The target is a cyclase/dehydrase, or possibly one domain of it: MATIEHSEIIKASPERVFELLRRVEDFADYSDLIRSIDTLGNDRYRWHVRAVGMDWSFDVVVTEIQPPHVLAWESLEGVKNQGRYKLRAVPEGTEVELTLHYDIRNRLMEKAVNKAAKPLVGKVSRQILERVEARLHE

The starting design is an 84-residue minibinder: GAAARRRRMRRIFRLMLKLHRRAKNGEEDEDDEDDDVLDDEEEAAFNQNVDLPELKMYAVLVAQAAEDNPKLKKTRRKLIRALQ

Predicted starting complex, target first:
Amino acid sequence: MATIEHSEIIKASPERVFELLRRVEDFADYSDLIRSIDTLGNDRYRWHVRAVGMDWSFDVVVTEIQPPHVLAWESLEGVKNQGRYKLRAVPEGTEVELTLHYDIRNRLMEKAVNKAAKPLVGKVSRQILERVEARLHE
Amino acid sequence: GAAARRRRMRRIFRLMLKLHRRAKNGEEDEDDEDDDVLDDEEEAAFNQNVDLPELKMYAVLVAQAAEDNPKLKKTRRKLIRALQ
């Protein structure tokens, strides 16, 4: 099991930040890698992403909703992963902590993926949260 | 066929590991003829029956992460070509 963490402060209240993050289909607006997200009902979503000229789709389910502090999800198939946003009020606004867990059984592939995933997740997470903040301050 | 699919999987696997090794060590690797030759440890790991769709997904992540590293550009391009 590997774990990646990324944290960023958003200049808005936890309630406002959570409201946007809870609208999972809107994540396509926050990242260049996400083409679209289909709402499947029952807190399930189909993500359509494009990277290195290849299209991928995968389904996730939201597993924990504790407004305004916690939003968590897990993969329904494919690479097993779990993600969690934890929002905490701070003097400057809201600290948004992303935690991702994933499990890769092939030892050499795990090492290669772990090395690559940390900076990529940080870059993508920063873009997402910057665009969320921008939308909150329109 | 099956033999062509296995050869492609082996090449993808090797190139992904090559990107990791070069990123970790900061070294360039110029020998293209060895891209699908695995040492004993790599061969054992490859024989763990990683599914082609799963391998492709990991390789896409590794290739995407290497986008900004000019020292990895040649190996990254080879990996992307193998994935297509």

The site combines a helical stretch of the target, where nonpolar L108, M109, V113, A116 and L120 lie among K111, K115 and K123, with strand and loop residues including V52, M54, W56, V79, I104 and N106. The binder's third helix covers much of it, flanked by the other three. All structures and outcomes here are computed, so experiments might tell a different story.

Binder I80, in helix 4, rests against target V52. What does the swap I80S do?

The design ranks far lower than the start, and no reliable pose emerges. Serine is small and polar, so it probably leaves the valine without a hydrophobic partner.

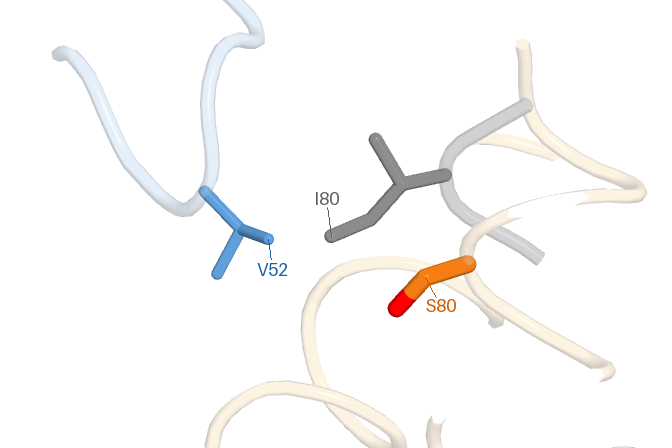
I80S beside target V52, with the old side chain gray, the new one orange and the target blue. Each close-up shows one of several predicted models, with close polar atoms joined by dashes; only those that persist from model to model count as bonds in the text.

In helix 1, binder H20 touches target K111, A112 and K115. How does H20R fare?

It is predicted to weaken binding greatly, leaving the binder's placement uncertain. Arginine brings a full positive charge, which the lysines likely repel.

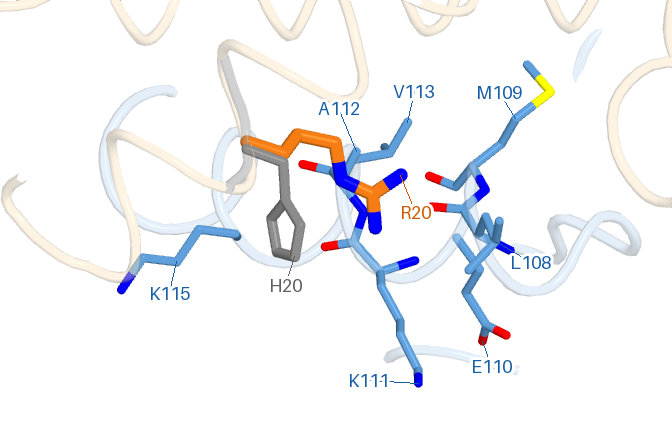
H20R laid onto the earlier pose, near target K111, A112 and K115.

Binder Y58, in helix 3, nestles among target V79, I104, M109 and V113. What follows from Y58R?

This variant ranks far worse and has no dependable pose. Burying a charge among nonpolar side chains is the likely cost. The start remains the incumbent, the best design so far.

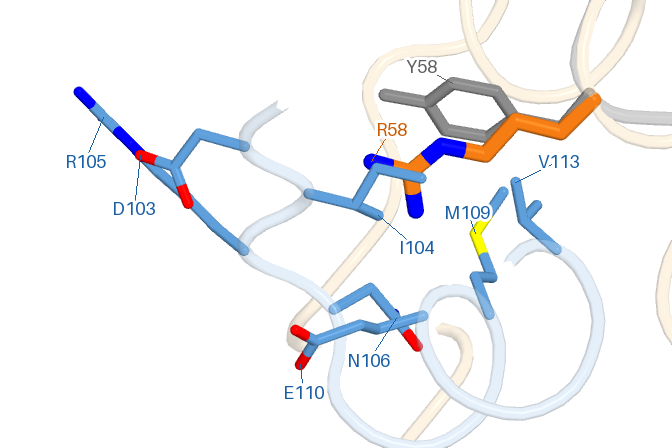
Y58R laid onto the earlier pose, near target I104, M109 and V113.

Next door, binder M57 lies against target W56 and V79. Where does M57F rank?

It ranks higher and becomes the incumbent. F57 keeps V79 but not W56, and binder H20 loses target K111. The contacts alone do not explain the gain, though a rigid ring may fit this nonpolar patch better than flexible methionine.

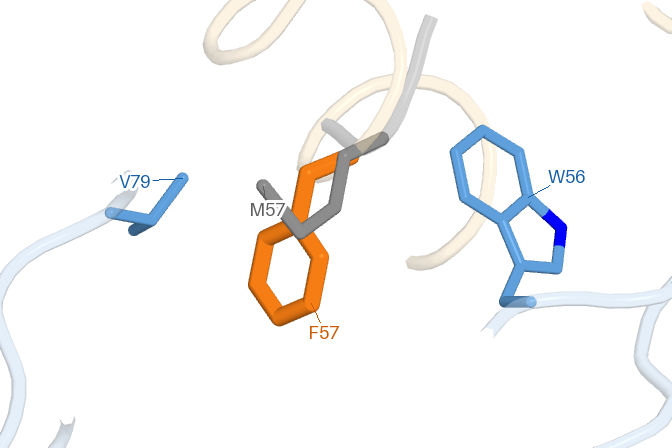
M57F with target W56 and V79.

Binder A45, in helix 2, touches target L108 and makes a backbone hydrogen bond to N106, while binder V60, in helix 3, meets target V52 and W56. What about A45L+V60E?

The pair is predicted to be very harmful, and no trustworthy complex results. Leucine may crowd a close approach, or glutamate may be stranded in nonpolar surroundings. This round cannot separate the two.

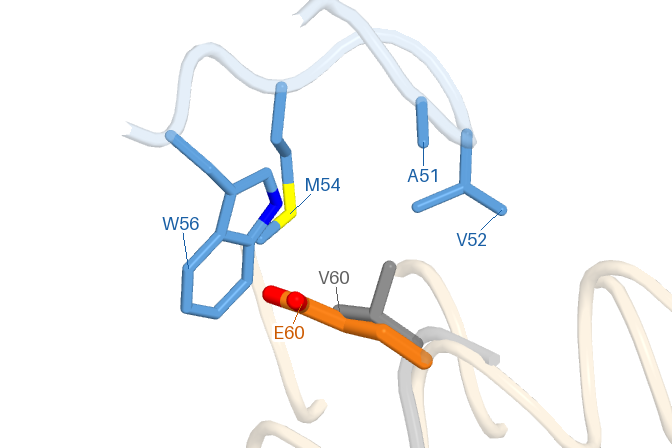
V60E laid onto the earlier pose, near target V52, M54 and W56.

Binder Q48, in helix 2, grazes target N106, and binder K56, in helix 3, leans on target W56. How does Q48M+K56R compare?

It ranks about level, so the incumbent stays. M48 has no lasting contact and R56 only brushes target M54, suggesting that neither original contact contributes much.

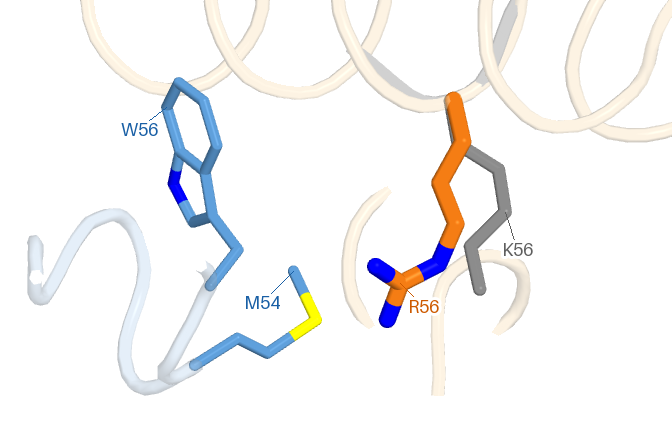
K56R with target M54 and W56.

In the incumbent's third helix, E54 touches target M109, while Q64 meets target A51 and L120 and hydrogen-bonds to the V52 backbone. What comes of E54I+Q64L?

The design ranks lower. I54 just reaches target V79, L64 settles against target L33, V52 and L120, and binder V62 picks up target A112. Leucine's side chain cannot make glutamine's hydrogen bond, which may outweigh the new packing, although E54I could also be responsible.

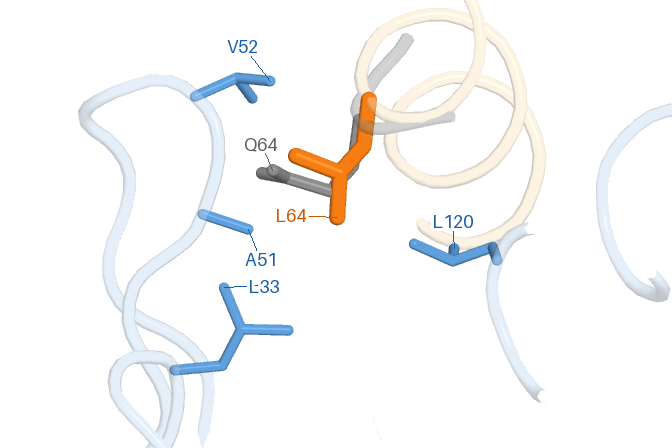
Q64L with target L33, A51, V52 and L120.

Binder N49, in a loop, has no regular partner, and binder V60 still meets target V52 and W56. What is the effect of N49G+V60A?

The pair is predicted to be helpful, and both swaps join M57F in the incumbent. G49 skims target N106, A60 retains only target W56, and binder L55 loses target M109. Glycine may let the loop bend more easily, or alanine may relieve crowding, but neither is tested alone.

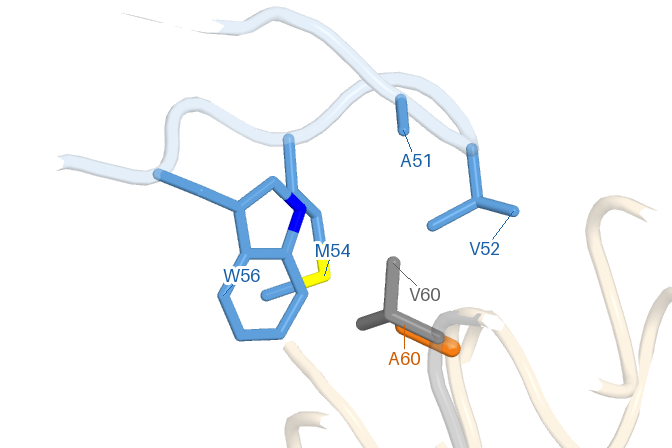
V60A with target A51, V52, M54 and W56.

Binder H20 now touches target A112 and K115, and binder Q64 touches target A51, V52 and L120, keeping its hydrogen bond. Where does H20M+Q64E land?

It ranks worse than the incumbent. M20 adds target A116, while E64 keeps A51, L120 and the bond to V52, so the contacts offer little explanation. Possibly a charge is costly in so nonpolar a spot, or methionine suits position 20 less than a ring does.

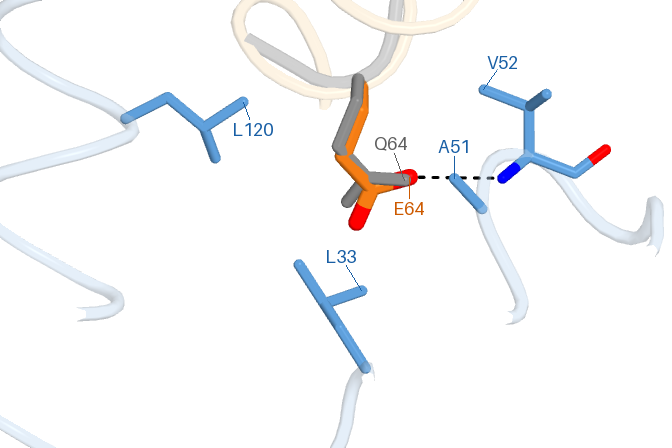
Q64E with target L33, A51, V52 and L120.

With binder H20 still against target A112 and K115, what does H20W do alone?

It is predicted to be harmless, without displacing the incumbent. W20 keeps both contacts and adds target K111, and binder K56 regains target W56. There seems to be room for a larger neutral ring, but no reward for it.

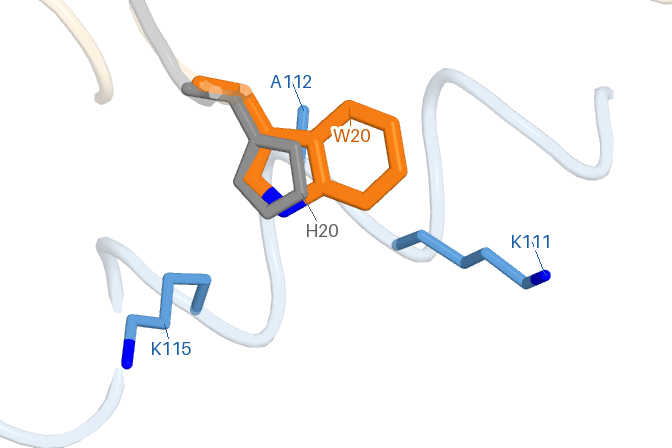
H20W with target K111, A112 and K115.

Binder Q48 makes glancing contact with target N106 and R107. How does Q48T perform?

The ranking hardly moves, and the swap is not kept. T48 brushes N106, and binder K56 again meets target W56. Like the earlier methionine, threonine suggests that position 48 is peripheral.

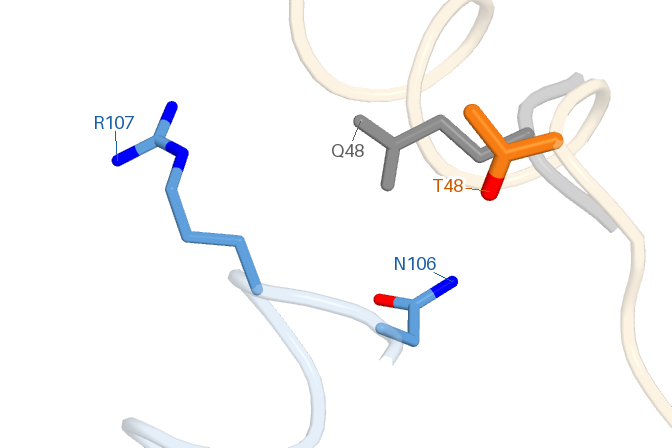
Q48T with target N106 and R107.

Binder Y58 still sits among target V79, I104, M109 and V113. What happens with Y58F?

It ranks about the same, leaving the incumbent in place. F58 has the same partners, while binder K56 gains target W56 and binder Q64 stops packing against target V52. The tyrosine hydroxyl appears dispensable.

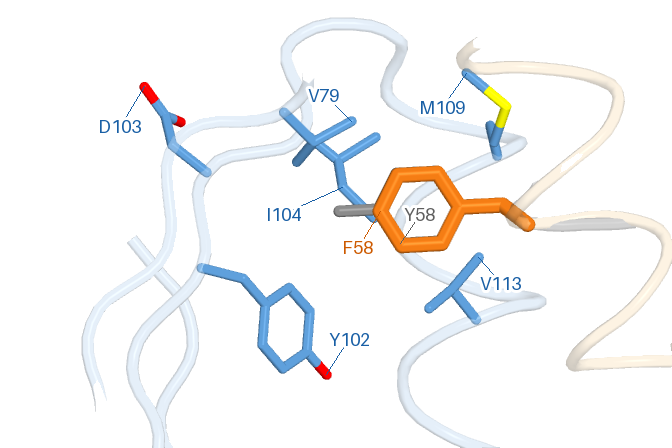
Y58F with target V79, I104, M109 and V113.

In helix 3, binder F57 currently contacts target W56 and V79, and binder A63 lightly touches target V52. How does F57Y+A63Q turn out?

It is predicted to weaken binding sharply, and the binder cannot be placed with confidence. The added hydroxyl may lack a partner in this hydrophobic patch, or glutamine may be too bulky beside V52.

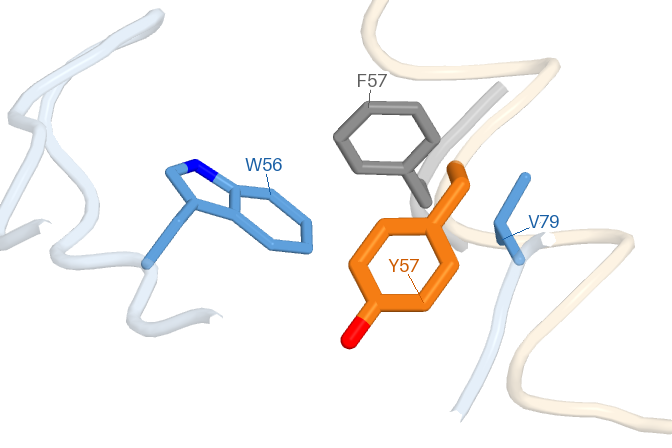
F57Y laid onto the earlier pose, near target W56 and V79.

Binder Y58 faces the target's I104 and M109 patch, and binder Q64 bonds to the target's V52 backbone. What does Y58D+Q64V bring?

The variant ranks far lower, with no convincing pose. Aspartate, like arginine before it, puts a charge against nonpolar residues, and valine gives up the side-chain hydrogen bond. Either could account for the drop.

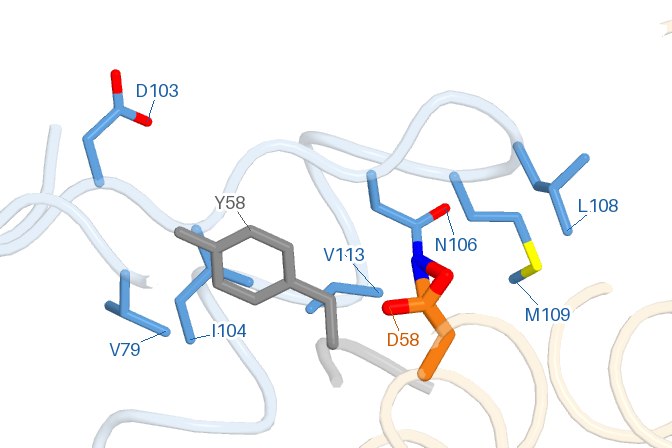
Y58D with target V79, I104, M109 and V113.

Binder Y58 has those same neighbours, and a turn along the helix, binder L61 lies against target A116, A117 and L120. What about Y58A+L61I?

The pair is predicted to strengthen binding, and both swaps are carried forward. A58 touches only target M109, while I61 keeps leucine's partners. Binder F13 trades target N106 for L108 and M109, and binder G49 gains a backbone hydrogen bond to N106. Binder F57 and V62 lose target W56 and V113, respectively. A smaller residue at 58 may let the binder reseat itself, though isoleucine's shape could matter too.

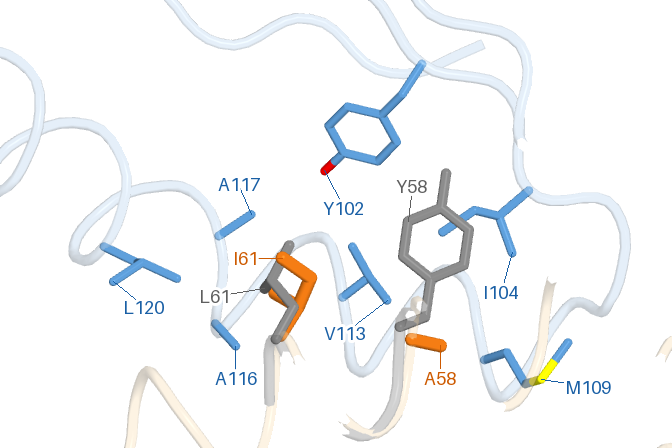
Y58A+L61I with target I104, M109, V113, A116, A117 and L120.

Binder F57 now rests on target V79 and I104, and binder Q64 meets target A51, L120 and the V52 backbone. How does F57M+Q64E fare?

It ranks far worse, and its pose is unreliable. The pair undoes the helpful phenylalanine and repeats a glutamate seen in another lower-ranked design, so both swaps plausibly contribute.

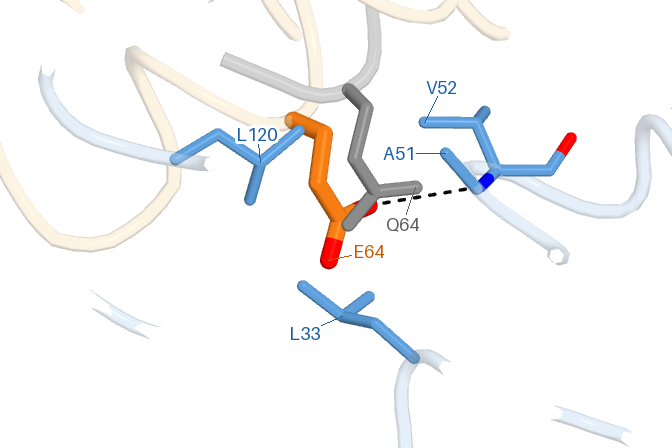
Q64E among target L33, A51, V52 and L120.

Binder L17, in helix 1, contacts target L108, and binder V50, in a loop, skims target N106 and M109. What results from L17F+V50R?

The pair is predicted to be very harmful, and the incumbent stands. F17 still meets L108, but R50 presses against the target's likewise positive R105. Binder G49 loses its bond to N106, and binder I61 loses target A116. Repulsion displacing the loop is a likely cause, though the bulkier F17 may share the blame.

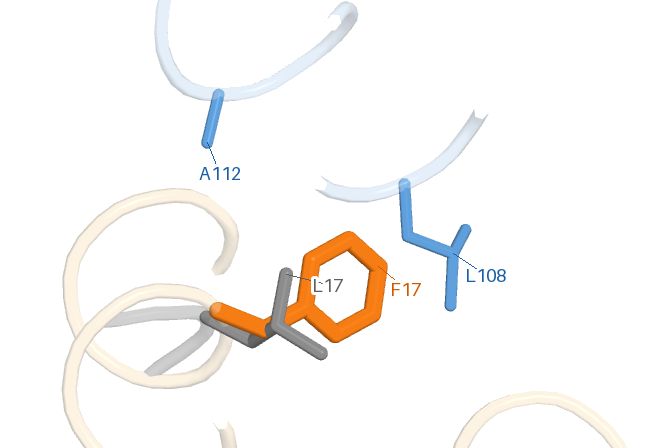
L17F with target L108 and A112.

The best design overall carries N49G+M57F+Y58A+V60A+L61I, ranks far higher than the start and has a confidently predicted interface: GAAARRRRMRRIFRLMLKLHRRAKNGEEDEDDEDDDVLDDEEEAAFNQGVDLPELKFAAAIVAQAAEDNPKLKKTRRKLIRALQ

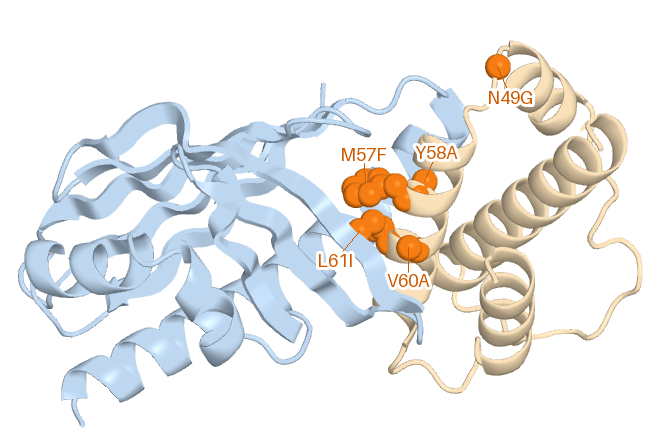
The whole final complex, with the target pale blue, the binder pale orange and side chains that differ from the start as orange spheres.

The predictions favor a binder whose third helix presents a mostly nonpolar face. That means phenylalanine at 57 against target V79 and I104, alanines at 58 and 60 against target M109 and W56, and isoleucine at 61 against target A116, A117 and L120. Of these, only F57 shows its benefit alone. They also favor glutamine at 64 and glycine at 49, hydrogen-bonded to the target's V52 backbone and N106 respectively, although that evidence comes from paired swaps. On the flanks, they prefer a hydrophobic residue at binder position 80 and histidine or tryptophan at 20, while 48 is permissive.

They disfavor positive charge near the target's K111 and K115, and probably near R105, as well as charged or small polar side chains in place of the binder's hydrophobic contacts. Against this target, a well-fitting side chain appears to count for more than a large one.